# Reading substitutions in a minibinder for guanylate kinase

The starting design is a 66-residue minibinder with helices and strands, and the modelling finds no reliable way to seat it on its target. That target is bacterial guanylate kinase, the enzyme that phosphorylates GMP to GDP.

Target sequence: MKKGRLIVISAPSGTGKSTVVRKLCERMPELEHSISSTTRSKRPGEVQGVHYDFISDAEFQKRKNAGYFLECAQVHGASYGTPKNEIEKMLAQGKNILMDIDVQGGMQVKKNVPDAIMIFLLPPNMNVLEERLRRRGTDREEDVKTRLENANEELSYQDRYEHCFVNDDLEKTLSALQMVLKKYAHSNS

Starting binder: EEEELSLEELLEEFKRLSKEQKEKGIMRMKLYPDGRPKIIMEPDADLEALERAMDLGRRIRRRLRQ

Co-folded model of the target and the binder:
């Protein structure tokens, strides 16, 4: 049985990653979307086991100490982790898996799975990113400055990713992503 | 036939495509030491060029693994 491929997609906050990931999975139903564990509270409209495995801080730490996660990261004060054994099982079954994770998790995945396909989404420019961050209800200038600094730090990781896509027109971004991912699938044939 | 290009010829073709795309301002390309392509796509991506870059990268990496 041919082994599946692990695909990591990362982006600075405000780049539109969640929309891209959702639409990409709709267009490529053969892609499995990895479900992470998180300690943050469930938001309205989110479903346990569909969007995340929502767990307590104590449970997260217990699983982390037991070596349960392929990668872990702390983002905005919450912990996120990807189940290692489930990922390995799915890859062995020939499934291609999309991991929607931050740069901290992406670096851990690349170290542990060197053949992972590393994709980074970029905003069209920093002015657009700043406007999006300001519109999301961050009212305090100190908070906006901090989020911009974090976004700039995240952007510094783009050279660690094999493929970077400027996400401005959603349709064009999706078309390019599909083409790249199909090429990796065909090369396994 | 392009499919039988030498490693040197493949690298030169990659460089040529990279220069062309950079001049168009729609794709920038370089190679990691192991032959994997690094690609940065602008919103008006040229999908034929992207496909060519991916193919060249695959062929270069195959040669480097021999």
């Amino acid at each position: 049985m041919k082994k599946g491929r692990l695909i990591v997609i990362s982006a600075p906050s405000g780049t539109g990653k969640s929309t891209v990931v959702r639409k990409l999975c709709e267009r490529m139903p053969e892609l499995e979307h990895s479900i992470s564990s998180t300690t943050r509270s469930k938001r309205p409209g989110e479903v346990q086991g569909v969007h995340y495995d929502f767990i307590s801080d104590a449970e997260f730490q217990k699983r982390k100490n037991a070596g349960y996660f392929l990668e872990c990261a702390q983002v905005h004060g919450a912990s996120y982790g990807t189940p290692k054994n489930e990922i390995e099982k799915m890859l062995a079954q020939g499934k291609n898996i999309l991991m929607d994770i931050d740069v901290q998790g992406g670096m851990q995945v690349k170290k542990n799975v060197p053949d992972a396909i590393m994709i980074f989404l970029l905003p069209p420019n920093m002015n657009v990113l700043e406007e999006r961050l300001r519109r999301r209800g961050t009212d305090r200038e100190e908070d906006v400055k901090t989020r911009l600094e974090n976004a700039n730090e995240e952007l510094s990781y783009q050279d660690r990713y094999e493929h970077c896509f400027v996400n401005d027109d959603l349709e064009k971004t999706l078309s390019a992503l599909q083409m790249v991912l199909k090429k990796y699938a065909h090369s396994n044939s | 036939e392009e499919e039988e290009l030498s490693l040197e010829e493949l690298l030169e073709e990659f460089k040529r495509l990279s220069k062309e795309q950079k001049e168009k301002g729609i794709m920038r390309m370089k190679l990691y030491p192991d032959g994997r392509p690094k690609i940065i796509m602008e919103p008006d991506a040229d999908l034929e060029a992207l496909e060519r870059a991916m193919d060249l990268g695959r062929r270069i990496r195959r040669r480097l693994r021999q």

Every structure here is computed, and every verdict on binding is a prediction from a modelled interface, not a measurement. Each candidate is made from the best design so far, called the parent, and compared with it. Substitutions always refer to the binder.

## R36E

R36 lies in the binder's second strand and has no dependable contacts in the unsettled starting design. Does reversing its charge with R36E hurt predicted binding?

Yes, the candidate is predicted to bind worse, and the parent stays. It also lacks a settled position on the target, so no contact explains the decline.

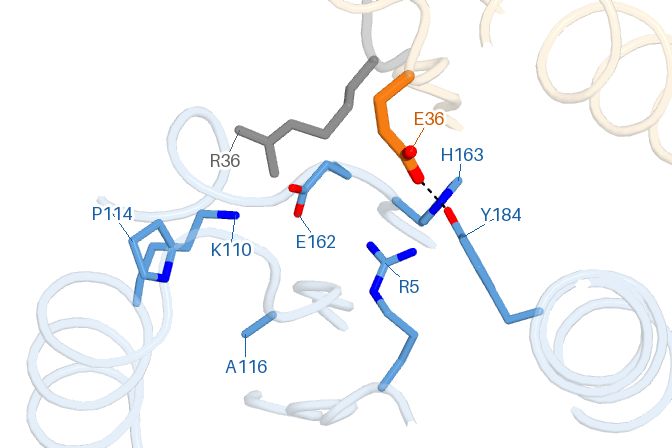
R36E is shown near target residues including R5, K110, E162 and H163, with the old side chain gray, the new one orange and the target's residues blue. These views use one predicted model apiece and draw its polar contacts as dashes; the discussion ignores those that don't recur across predictions.

## E42Q

E42 sits in the loop after the second strand, with no established partner. Following E42Q, which removes its charge, how does the candidate compare with the parent?

It is predicted to bind comparably. Neutralizing this residue does not give the binder a definite placement, and the substitution is set aside.

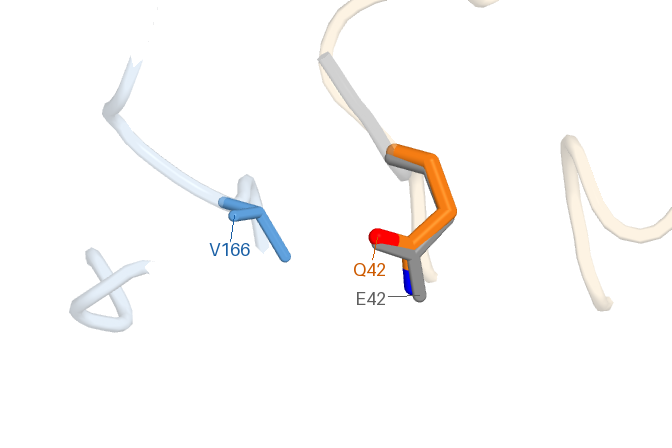
E42Q is shown with the target's V166.

## Y32E + E42Q

This candidate repeats E42Q and turns Y32, an aromatic residue in the first strand, into an acid. Neither old residue has a known contact. Is the pair a good idea or a bad idea for binding?

Neither, really: predicted binding holds steady, and the parent stays. Both designs remain unplaced, so the comparison says little about what these positions would need in a formed interface.

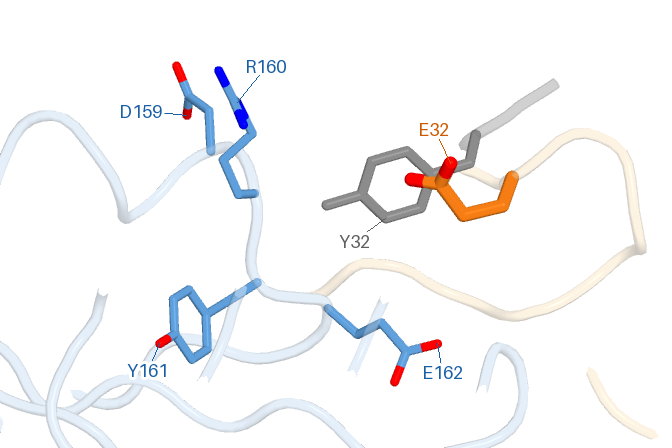
Y32E is shown with the target's D159, R160, Y161 and E162.

## P43Y

P43 is a rigid loop residue with no reliable target neighbour in the parent. Does P43Y hurt predicted binding?

No, it is essentially unchanged. Tyrosine offers a broad ring for packing, but the binder still finds no consistent site, and the proline stays.

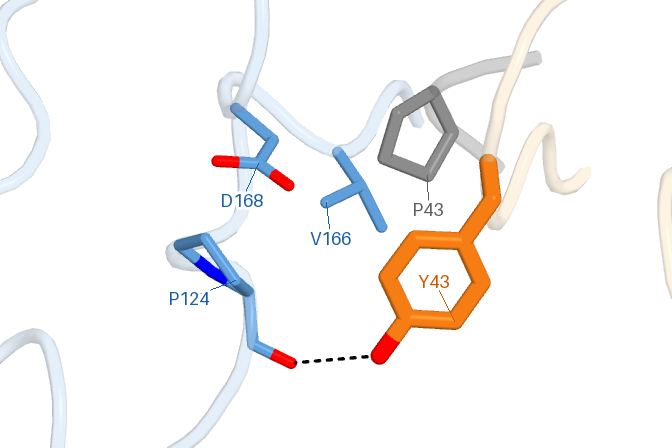
P43Y is shown with the target's P124, V166 and D168.

## I39T + M41Q

I39 and M41 are hydrophobic residues in the second strand, neither with a defined contact. With both made polar, how does the candidate compare with the parent?

The prediction is comparable binding. The binder's position is still uncertain, and neither substitution is kept.

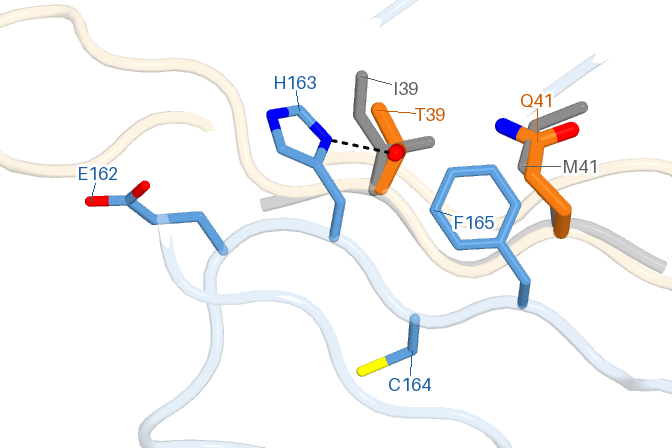
I39T + M41Q is shown with the target's E162, H163, C164 and F165.

## P37F

P37 also lies in the second strand and has no established partner. Is replacing it with phenylalanine a good idea or a bad one?

A good one: predicted affinity rises sharply, and this candidate becomes the parent. The binder now has a well-defined position, with F37 against the target's H163. Its second strand pairs with the target strand around C164, while its second helix rests on the target helix carrying A176, M179 and K183.

Phenylalanine probably helps in two ways. Its ring supplies a packing surface, and it restores the backbone NH that proline lacks, which may let the strand adopt a shape better suited to pairing.

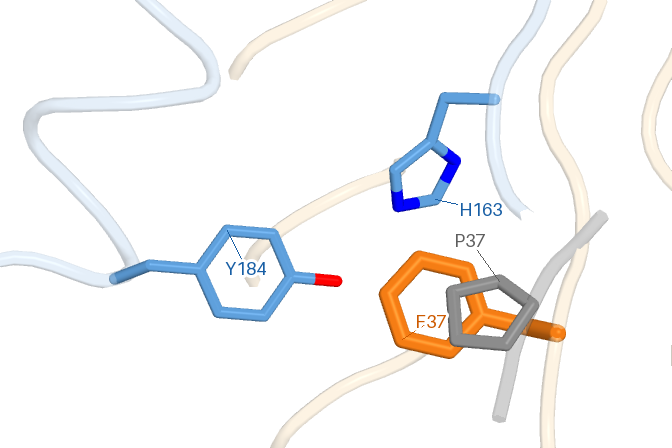
P37F is shown with the target's H163 and Y184.

## K38I

In the parent, the binder's K38 hydrogen-bonds to the backbone of the target's Q158 and Y161 and lies against E162. Does K38I hurt predicted binding?

Yes, severely, and the lysine stays. The candidate loses its defined position altogether. Isoleucine suits a strand, but it has no amino group to offer backbone carbonyls, which likely costs the binder an anchor.

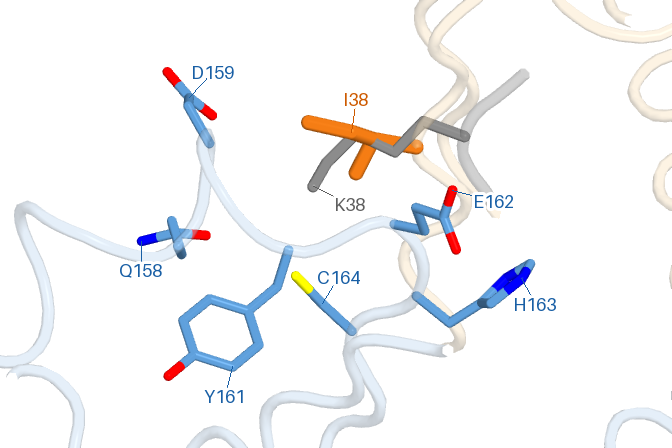
K38I is shown with target residues including Q158, Y161 and E162.

## L47A

L47, in the binder's second helix, packs against the target's S175 and A176. Following L47A, how does the candidate compare with the parent?

It is predicted to bind far worse and is discarded. No reliable complex forms in the model. Both target residues are small, so the binder probably needs a side chain with leucine's reach to fill the space between the helices.

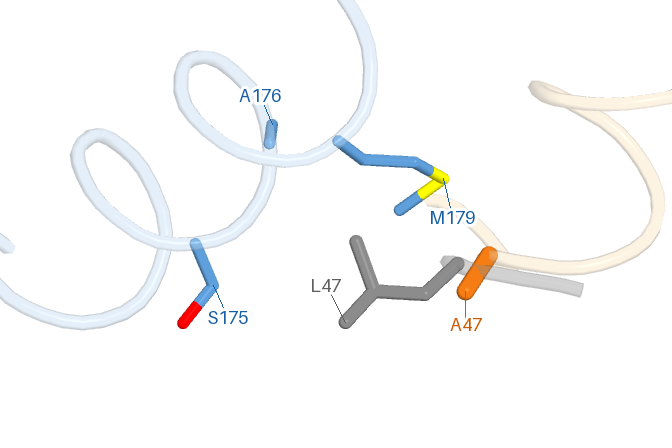
L47A is shown with the target's S175, A176 and M179.

## K38M

Methionine is long and flexible, much like the K38 that reaches the target's Q158, Y161 and E162. Is K38M a good idea or a bad idea?

A bad idea: predicted binding drops steeply, and the parent stays. The binder is again left unplaced. Since methionine roughly preserves lysine's shape, the missing ingredient seems to be its charged, hydrogen-bonding tip.

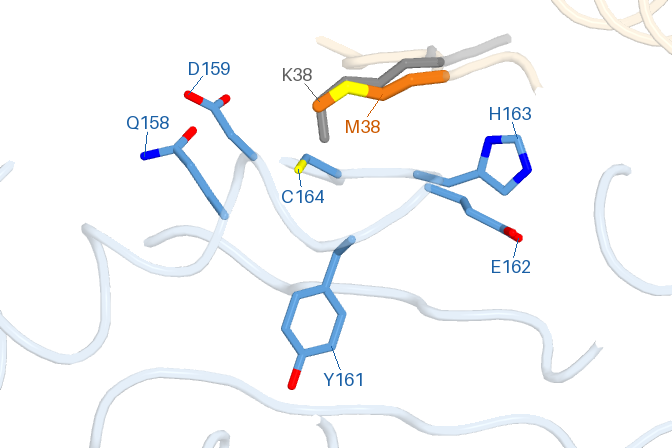
K38M is shown with target residues including Q158, Y161 and E162.

## E51Q

The binder's E51, in the second helix, lies against the target's M179 and K183 and forms a salt bridge with that lysine. Does E51Q hurt predicted binding?

Yes, it does, so the glutamate stays. Q51 still packs against both residues, but the salt bridge is gone. With shape nearly unchanged, the lost charge pairing is the likely cause.

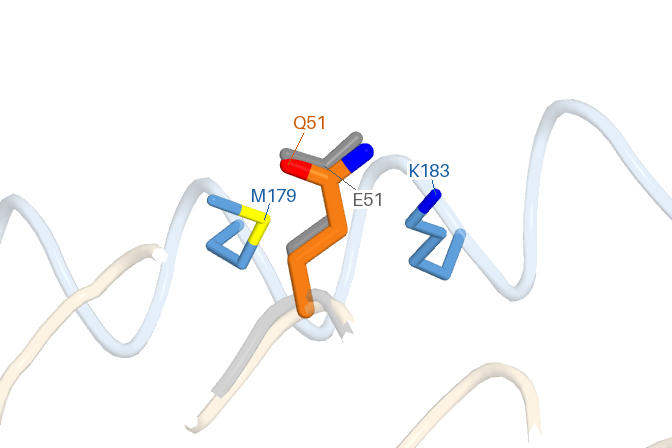
E51Q is shown with the target's M179 and K183.

## E42L

With the binder seated, its loop residue E42 only grazes the target's V166. Following E42L, how does the candidate compare with the parent?

It is predicted to bind better and becomes the parent. L42 makes similarly light contact with V166, so the contacts do not explain the gain. A nonpolar side chain may simply be easier to accommodate beside valine than a polar one.

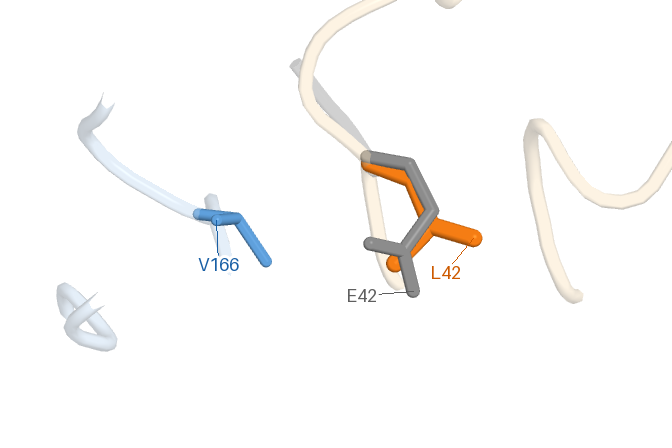
E42L is shown with the target's V166.

## K38V + E51M

The binder's K38 bonds to the target backbone at Q158 and Y161, while E51 pairs with K183 and packs on M179. Is making both hydrophobic a good idea or a bad one?

A bad one: predicted binding falls a long way, and neither substitution is kept. The candidate has no settled position. The blame cannot be divided, although the result fits the earlier losses from removing either charge.

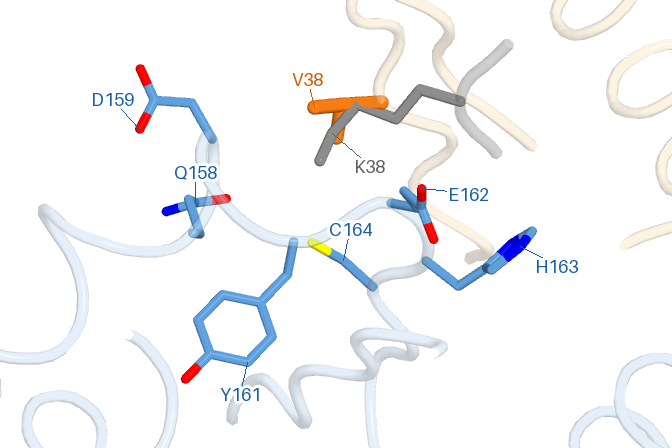
K38V from this pair is shown with target residues including Q158, D159, Y161 and E162.

## L47E

The binder's L47 still rests on the target's S175 and A176. Does replacing it with glutamate hurt predicted binding?

Yes, greatly, and the leucine stays. The model can no longer place the binder with confidence. Glutamate has more reach than alanine, but burying its charge here is probably costly. Together, the two variants suggest a need for both bulk and nonpolar character.

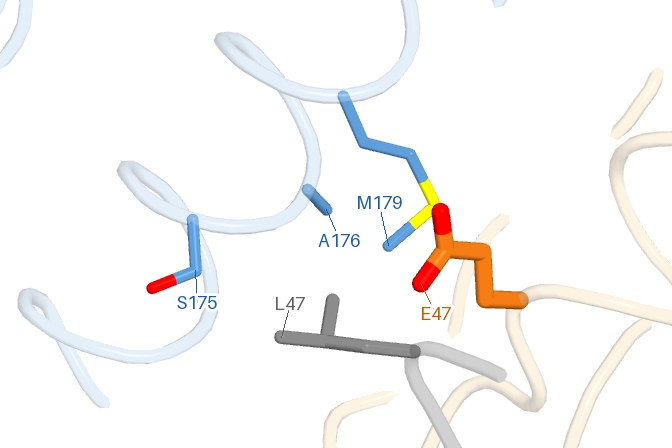
L47E is shown with the target's S175, A176 and M179.

## M41T

The backbone of the binder's M41 hydrogen-bonds to the backbone of the target's C164 and V166, and the residue packs against F165. Following M41T, how does the candidate compare with the parent?

It is predicted to bind better and takes over as parent. T41 keeps the same contacts, while others shift. The binder's Y32 gains a hydrogen bond to the target's D159, R36 gains one to the D159 backbone, and F37 now also packs on E162. K38 gives up its bonds to the Q158 and Y161 backbone, and I39 loses a backbone bond to H163.

Threonine branches close to the backbone and favors strand geometry, which may let the paired strands settle differently. Glutamine, tried here with I39T before the binder was seated, offers no clean comparison.

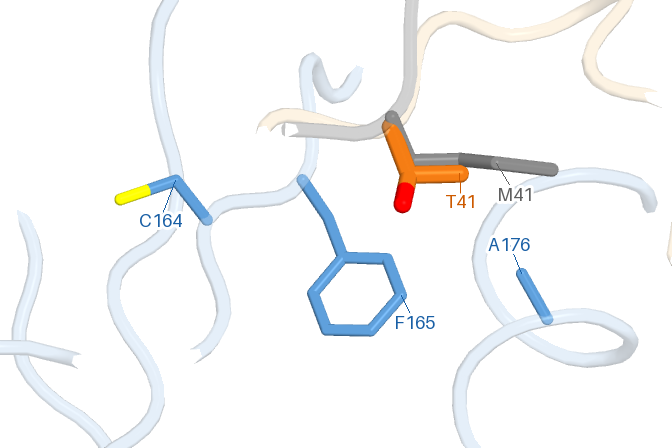
M41T is shown with the target's C164, F165 and A176.

## I40V + L42Y

The binder's I40 packs against the target's C164, and L42 now packs against V166. Is shrinking the first and making the second aromatic a good idea or a bad one?

A good one: predicted affinity rises, and both substitutions pass into the parent. V40 and Y42 keep the same partners. Elsewhere, the binder's R61 comes near the target's R5 and K110, like charges that would not be expected to help. A closer fit along the strand is plausible, but the contacts do not show why, and neither substitution can be credited alone.

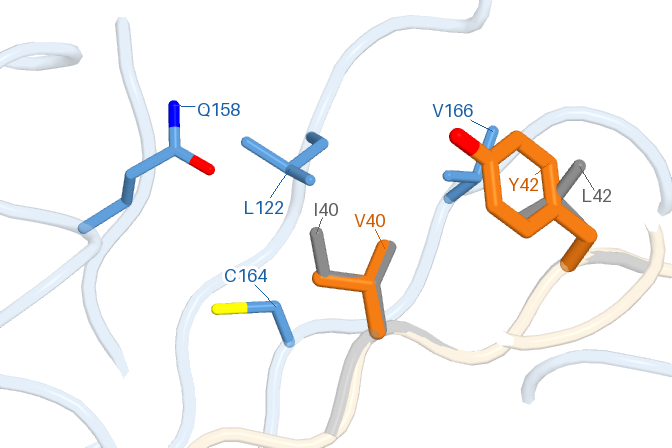
I40V + L42Y is shown with the target's L122, Q158, C164 and V166.

## Y32L

The binder's Y32 packs against the target's D159 and hydrogen-bonds to it. Does Y32L hurt predicted binding?

Yes, and the tyrosine stays. L32 makes no lasting contact with the target. The binder's R36 also loses its bond to the D159 backbone, and F37 leaves E162.

There are compensations: K38 packs on D159, the binder's D55 pairs with K183, and its R58 moves away from the like-charged R5. These apparently do not replace the reach and hydroxyl of tyrosine. Y32E probably showed no such cost because that parent had no settled interface to lose.

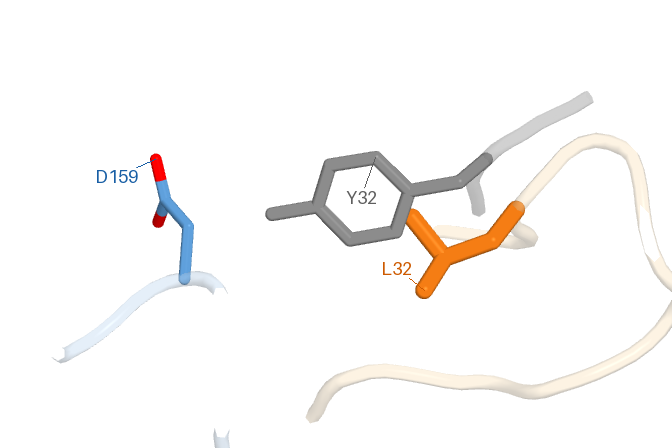
Y32L is shown with the target's D159.

## The resulting design

The best design carries P37F + I40V + M41T + E42Y. It has a confidently modelled interface and is predicted to bind far better than the start.

Final binder: EEEELSLEELLEEFKRLSKEQKEKGIMRMKLYPDGRFKIVTYPDADLEALERAMDLGRRIRRRLRQ

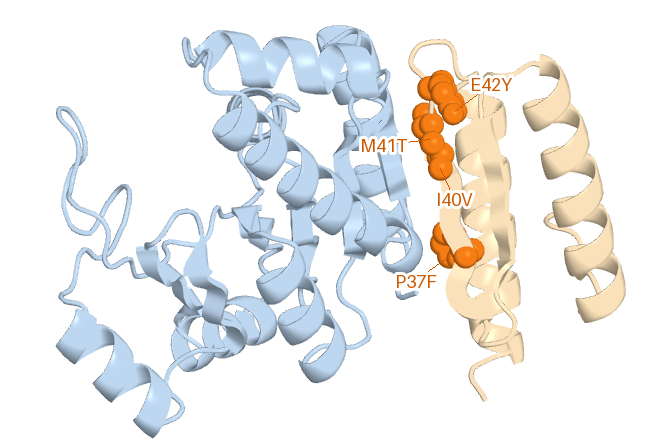
The whole final complex is shown with the target pale blue, the binder pale orange and the side chains that differ from the start as orange spheres.

## What this target wants from a binder

The predictions favor a binder strand paired with the target's E162 to V166 stretch, through backbone hydrogen bonds from I39 and T41. Along that strand they favor an aromatic ring at binder position 37 against H163 and a compact threonine at 41 against F165. Leucine or tyrosine at 42 suits V166, with tyrosine tested only alongside V40.

Near the target's Q158 and D159, polar groups are favored. The binder's Y32 and R36 hydrogen-bond to D159, while K38, in the final model, bonds to Q158 and forms a salt bridge with D159.

The binder's second helix supplies the other half of the interface. Here the predictions favor a sizeable nonpolar residue at 47 against A176 and an acid at 51 to meet K183. L50 and M54 add packing around the target's V180, and the loop's D44 pairs with K172, though these positions were never varied.

The predictions argue against proline at binder position 37, hydrophobic replacements for K38, a small or acidic residue at 47, leucine at 32, and removing the negative charge at 51.